Mutations in a nanobody against a Rieske domain-containing protein

The target is a Rieske domain-containing protein from the FCB group, or possibly one domain of it: MFCYAPCRHSDGVGMGRWIRVAKAYDIPAGEQATVDAEGTPIAIFNIDGVYHAISDICIHLGASLGEGWLDDHLIICPWHGWRFDVRTGASDFSDQVCIKRYEVAVKETELYVHL

The starting nanobody is: QVQLVESGGGPVEAGGSLRLSCAASGRDLDTYSFAWFRQAPGKEREFLSVLSWSDGSTSIADSVKGRFTMSRDPAKITVYLQMNGLKPEDTAVYYCAARPEYSGSSGVRFRGSADWGQGTQVTVSS

The two are predicted to dock like this:
């Protein structure tokens, strides 16, 4: 069983758009949430005032990464403890496996994710 | 934010049992979840179990299901990890963690920063 893990994504430029997903103040520094971007579940983490976004769907069995436990910059999957760097999407067990990362922007009080 | 102190670790023979304690201090914990993790030498932290403080419900990782049980004592503001049938592979530092969890508007769920204890060593000899 596996999750989707697009470490290299070649097609986001022409098809992407910014989706408003939350109020910035609802995820202050040190906090995290699972949000929905038009049907795409995304985990957002605020680390020292910088927002990071990755697919909420873990490679292993589809567990929610936004329900995981953050240890510094590594999100620990709640089911089997697989770990991913939220800044890069990279797994700690393979250089070739990662969780898809999304760009995040703050405009005024709103968080946006670029699909 | 809570402070967490683990205790109850130590040496134990294979097949034996230990009960770890994690005493919490801090404000109202009704929104908190507590978790146990462990970290063996040279490995990353491994999730073991989680407990929701408000109703005491728990979930246990498959790797230790049937051997480990998480519970709480609300009067002592303490969570426990009962470990039975211990194996040398269970040798690790065991950590308690706690974080608040909230429901926001429109179904968005938020989770605050986790607080971590400093750990308690469990060493299982053969």

Every structure and change in binding described here is a computational prediction, not a measurement.

1. Q: What does R111K, in the nanobody's CDR3 loop, do to the interface? A: Predicted binding is about the same, so the starting design stays. Like arginine, lysine forms a backbone hydrogen bond with target Q32 and a salt bridge with target E67. It gives up the contacts with target G66, apparently at little cost.

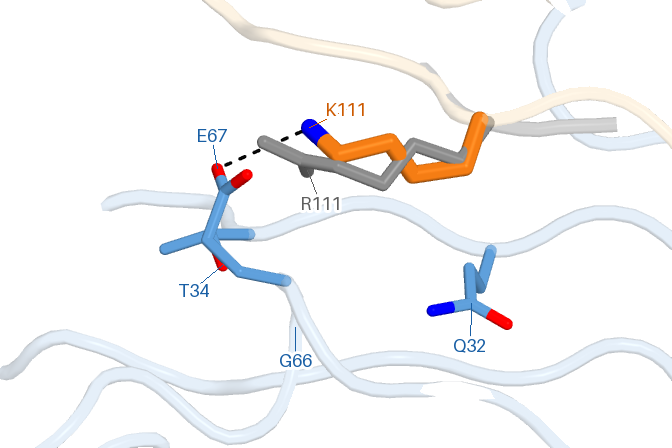
R111K beside target Q32, T34, G66 and E67, with the old side chain gray, the new one orange and the target's residues blue. These views use one predicted model apiece and draw its polar contacts as dashes; the discussion ignores those that don't recur across predictions.

2. Q: How does A97T, at the start of CDR3, compare? A: The modelled interface improves, making this mutant the best design so far. Both residues rest against target W69, and the larger threonine may fill the space beside that ring better. Elsewhere, binder R109 gains contact with target T34, while binder R111 lets go of target G66.

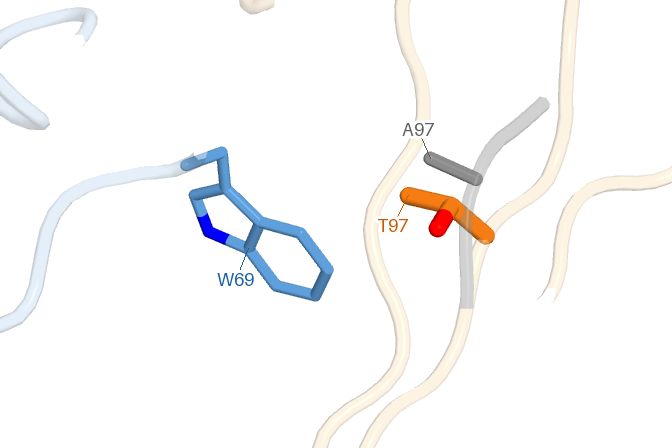
A97T next to target W69.

3. Q: With A97T in place, what follows from S113G in CDR3? A: The mutant is predicted to bind far worse and is dropped. Serine donated a hydrogen bond to the backbone of target G30, whereas the mutant cannot be placed reliably on the target. Glycine may make the loop too flexible, though there are no new contacts to check this against.

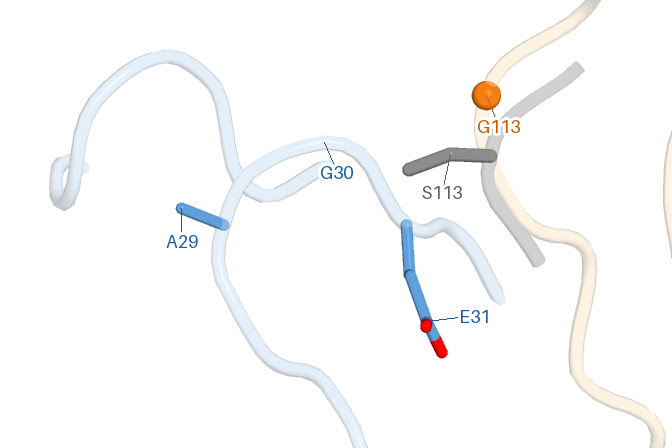
S113G with target A29, G30 and E31.

4. Q: What about D55G, over in CDR2? A: The modelled interaction is essentially unchanged, and D55 stays. Neither residue has a lasting contact with the target, which probably explains the indifference. Binder T97 gains a hydrogen bond to target W69 and binder W116 meets the same ring, without evident benefit.

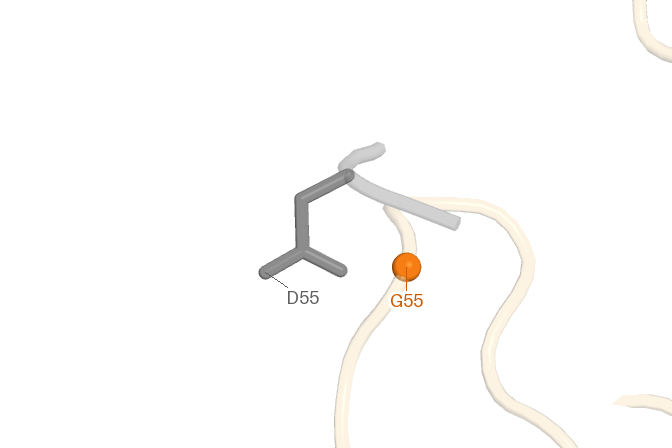
D55G, with no target residue near enough to draw.

5. Q: How does the design respond to G107V in CDR3? A: The modelled interface deteriorates sharply, so glycine is retained. G107 only grazes target T34, and the valine mutant has no dependable predicted arrangement. Perhaps the loop needs a turn here that glycine makes easily and larger residues resist.

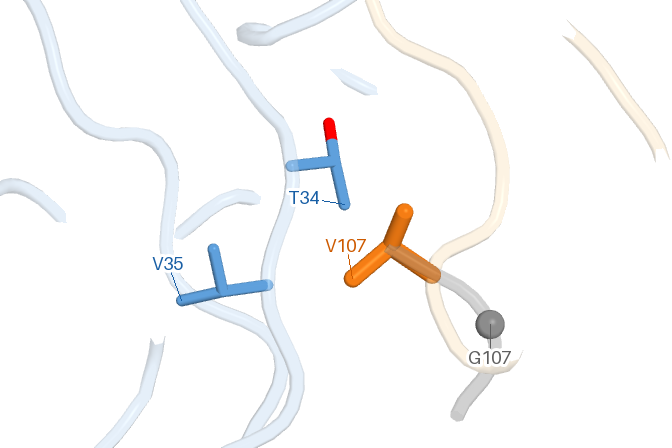
G107V laid onto the earlier design's pose, near target T34 and V35.

6. Q: What happens when F110I replaces a CDR3 ring with a branched side chain? A: Predicted binding holds about level, and F110 remains. Phenylalanine lies against target D26, I27 and A33, while isoleucine meets target D26 and E31. Binder Y102 now reaches target E31 and binder S105 hydrogen-bonds to target D26, but binder R109 loses its hold on target T34 and E67. The gains and losses may cancel.

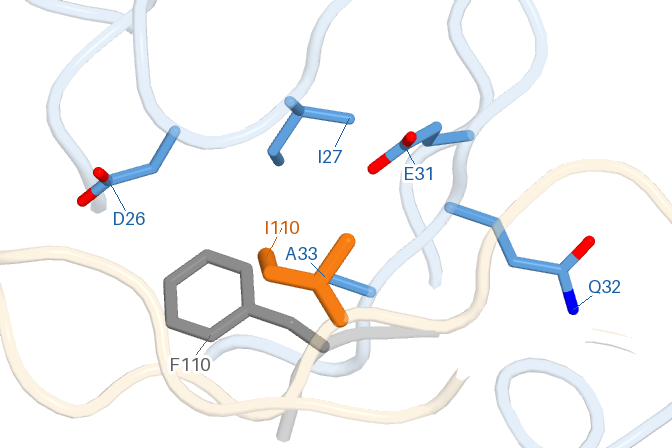
F110I among target D26, I27, E31, Q32 and A33.

7. Q: What comes of R99I+V108T+R111T, all in CDR3? A: This mutant underperforms badly in silico and is set aside. Binder R99 had hydrogen-bonded to the backbone of target E67 and G68 and leaned on W69. Binder V108 had touched target V35, and binder R111 had engaged target Q32 and E67. No trustworthy complex emerges for the mutant, and the loss cannot be assigned to any one mutation.

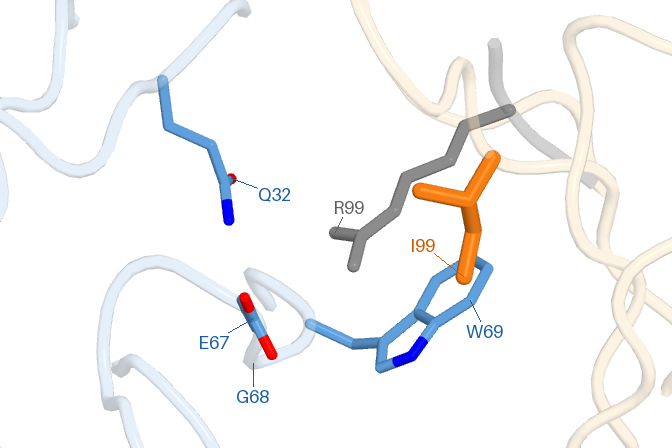
R99I laid onto the earlier design's pose, with target Q32, E67, G68 and W69.

8. Q: And R111F alone, exchanging a CDR3 charge for a ring? A: It is predicted to bind more tightly, and joins A97T in the best design so far. The salt bridge with target E67 disappears, but the backbone hydrogen bond with target Q32 survives, and the ring spreads across target Q32, A33, T34, G66 and E67. Covering this surface seems to be worth more than pairing charges. Binder S113 also shifts its hydrogen bonding from target G30 to E31.

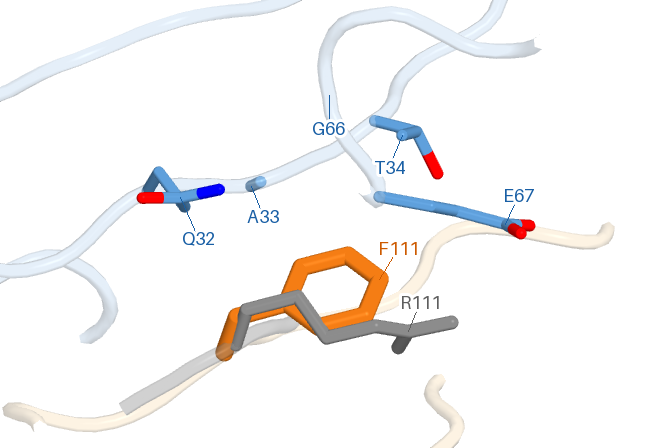
R111F with target Q32, A33, T34, G66 and E67.

9. Q: Next door in CDR3, what is the effect of F110V? A: The modelled interface is about as good as before, and the mutation is not adopted. The small valine loses target I27 and only brushes target D26, E31, Q32 and A33. New hydrogen bonds from binder Y102 to target E31 and from binder S105 to target D26 may make up for the missing ring.

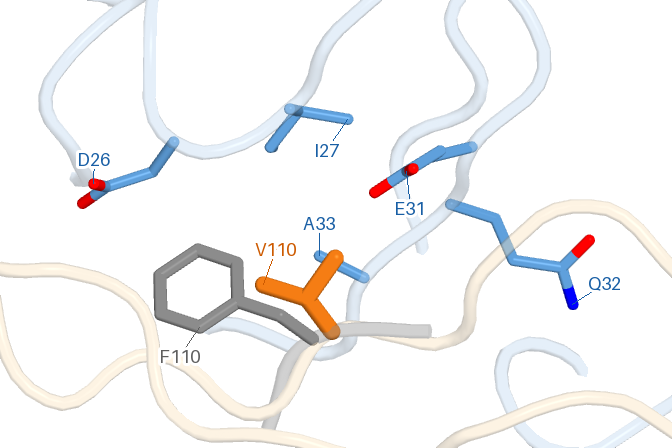
F110V near target D26, I27, E31, Q32 and A33.

10. Q: How does A114V, late in CDR3, fare? A: The modelled interaction gets weaker, so alanine stays. Either side chain contacts target W69. Binder R45 gains a salt bridge with target D71, while binder S113 loses its hydrogen bond to target E31. The bulkier valine may nudge the loop out of position, but the contacts do not settle the cause.

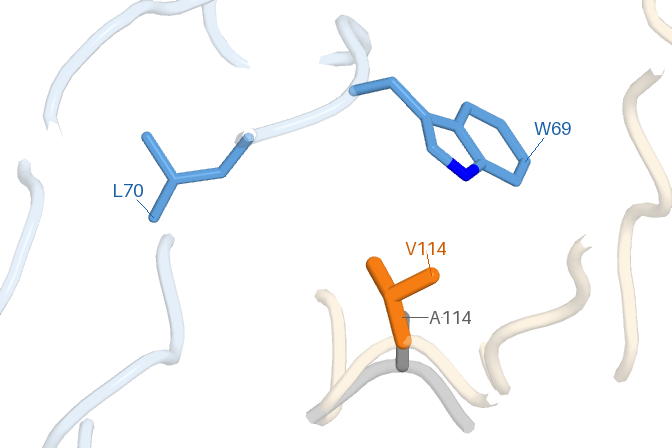
A114V beside target W69 and L70.

11. Q: What if F110R puts a positive charge into CDR3? A: The mutant is predicted to bind far more weakly and is discarded. Arginine forms a salt bridge with target E31 and a hydrogen bond to the backbone of target D26, yet abandons target I27 and A33. Since isoleucine and valine are tolerated, this site probably prefers a nonpolar side chain despite the acidic residues around it.

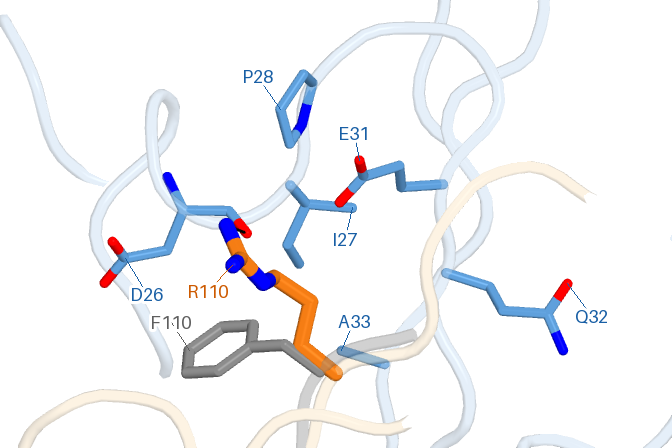
F110R with target D26, I27, P28, E31, Q32 and A33.

12. Q: Where does the CDR3 combination E101L+G107H+F110Q lead? A: The modelled interface deteriorates greatly, and none of these mutations is kept. Binder position 101 has no stable target contact before or after. Binder H107 adds a backbone hydrogen bond with target D36, while binder Q110 bonds to the backbone of target D26 but loses I27 and A33. A polar residue at 110 and the loss of glycine at 107 both echo earlier setbacks, although this mutant cannot separate their effects.

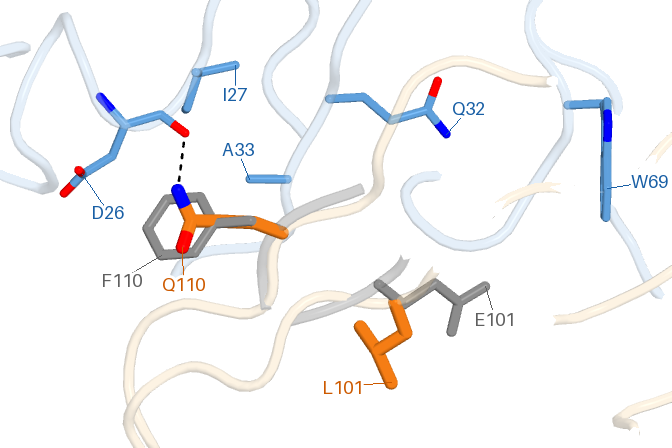
F110Q and E101L with target D26, I27, Q32, A33 and W69.

13. Q: What does G112Y do within CDR3? A: Predicted binding is much worse, and glycine stays. Tyrosine settles against target E31, which glycine only skimmed, and no other contact changes. The contacts therefore do not explain the result, though a large side chain might strain the loop here.

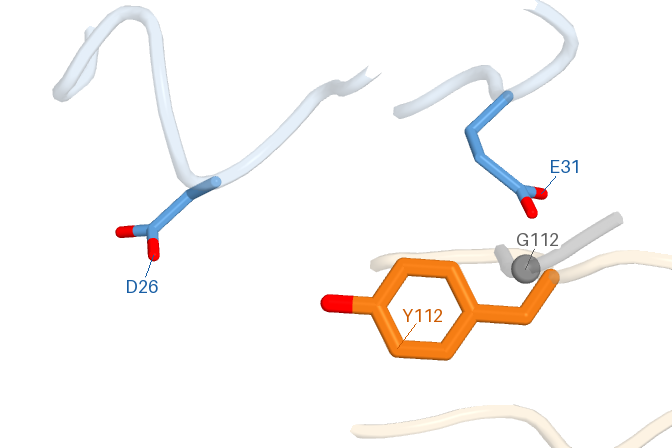
G112Y near target D26 and E31.

14. Q: How does V108Q+R109Q+S113K, again in CDR3, turn out? A: It outperforms the best design so far in silico, and all three mutations are carried forward. Binder Q108 keeps valine's contact with target V35 and adds a hydrogen bond to the backbone of target V21. Binder Q109 preserves the backbone pairing with target T34. Binder K113 loses serine's hydrogen bond to target E31 and makes only glancing contact. The bond to V21 is a plausible contributor, but no mutant tests it alone.

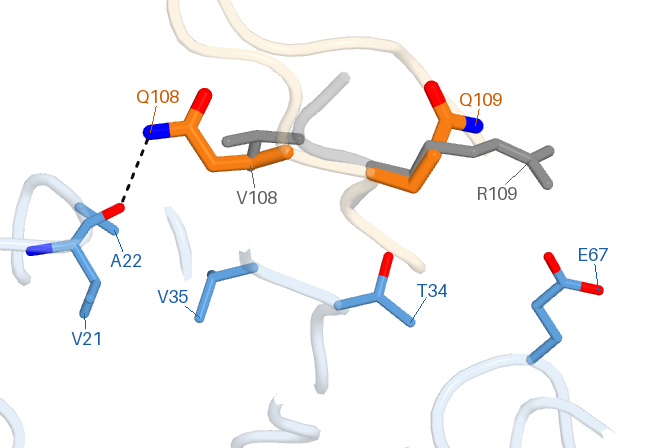
V108Q and R109Q with target V21, A22, T34, V35 and E67.

15. Q: What changes when F111Y adds a hydroxyl to this CDR3 ring? A: The two designs are roughly tied in silico, so F111 is retained. Tyrosine keeps the backbone hydrogen bond with target Q32 and covers the same target residues, Q32, A33, G66 and E67. The ring appears to do the work, with the hydroxyl finding no new partner.

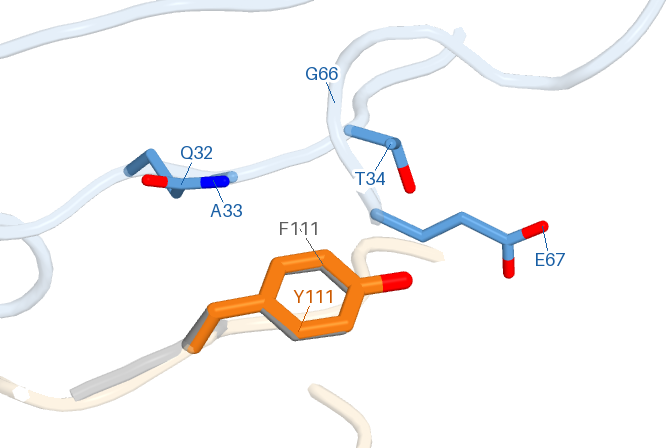
F111Y beside target Q32, A33, T34, G66 and E67.

16. Q: What is the result of R99L+Q108N+Q109Y in CDR3? A: The modelled interaction gets much weaker, and the mutant is rejected. Binder L99 still touches target W69 but cannot make arginine's hydrogen bonds to the backbone of target E67 and G68. Binder N108 keeps target V21 and V35 and adds a bond to the backbone of D36, while binder Y109 maintains the pairing with target T34. Losing R99 is the likeliest cause, though it is only ever replaced alongside other mutations.

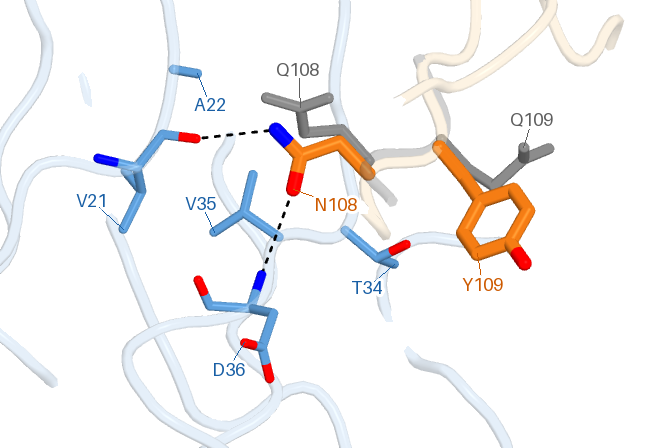
Q108N and Q109Y with target V21, A22, T34, V35 and D36.

The best design overall carries A97T+V108Q+R109Q+R111F+S113K. It has a confidently modelled interface and is predicted to bind far better than the starting nanobody: QVQLVESGGGPVEAGGSLRLSCAASGRDLDTYSFAWFRQAPGKEREFLSVLSWSDGSTSIADSVKGRFTMSRDPAKITVYLQMNGLKPEDTAVYYCTARPEYSGSSGQQFFGKADWGQGTQVTVSS

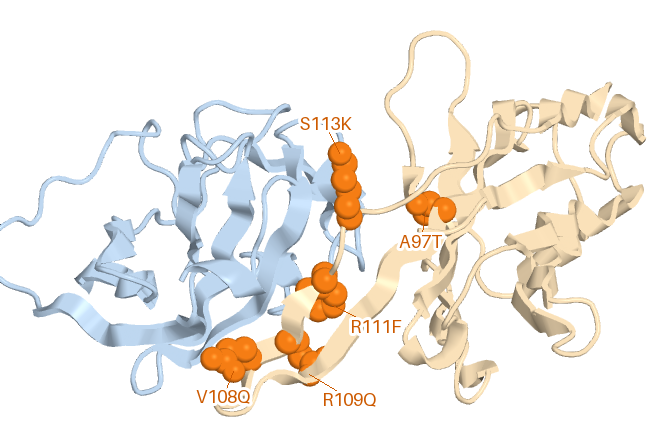
The whole final complex, with the target pale blue, the binder pale orange and the side chains that differ from the start as orange spheres.

What does this target want from a binder? The predictions favor surrounding target W69 with binder A35, F37, F47, V50, T97 and R99. Threonine does better than alanine at 97, and arginine at 99 seems worth keeping for its hydrogen bonds to the backbone of target E67 and G68. Nearby, framework residues E44 and R45 contact target R83.

They also favor a CDR3 whose backbone pairs with target T34 and Q32 through binder positions 109 and 111. Position 111 does best with an aromatic ring, and 110 with a nonpolar side chain, whether phenylalanine, isoleucine or valine. Glutamines at 108 and 109 with lysine at 113 are favored as a set.

In the binder, the predictions argue against arginine and probably glutamine at 110, bulky replacements for G107 or G112, glycine at 113 and valine at 114. An added salt bridge or hydrogen bond is no guarantee of better predicted binding, especially if it costs nonpolar contact.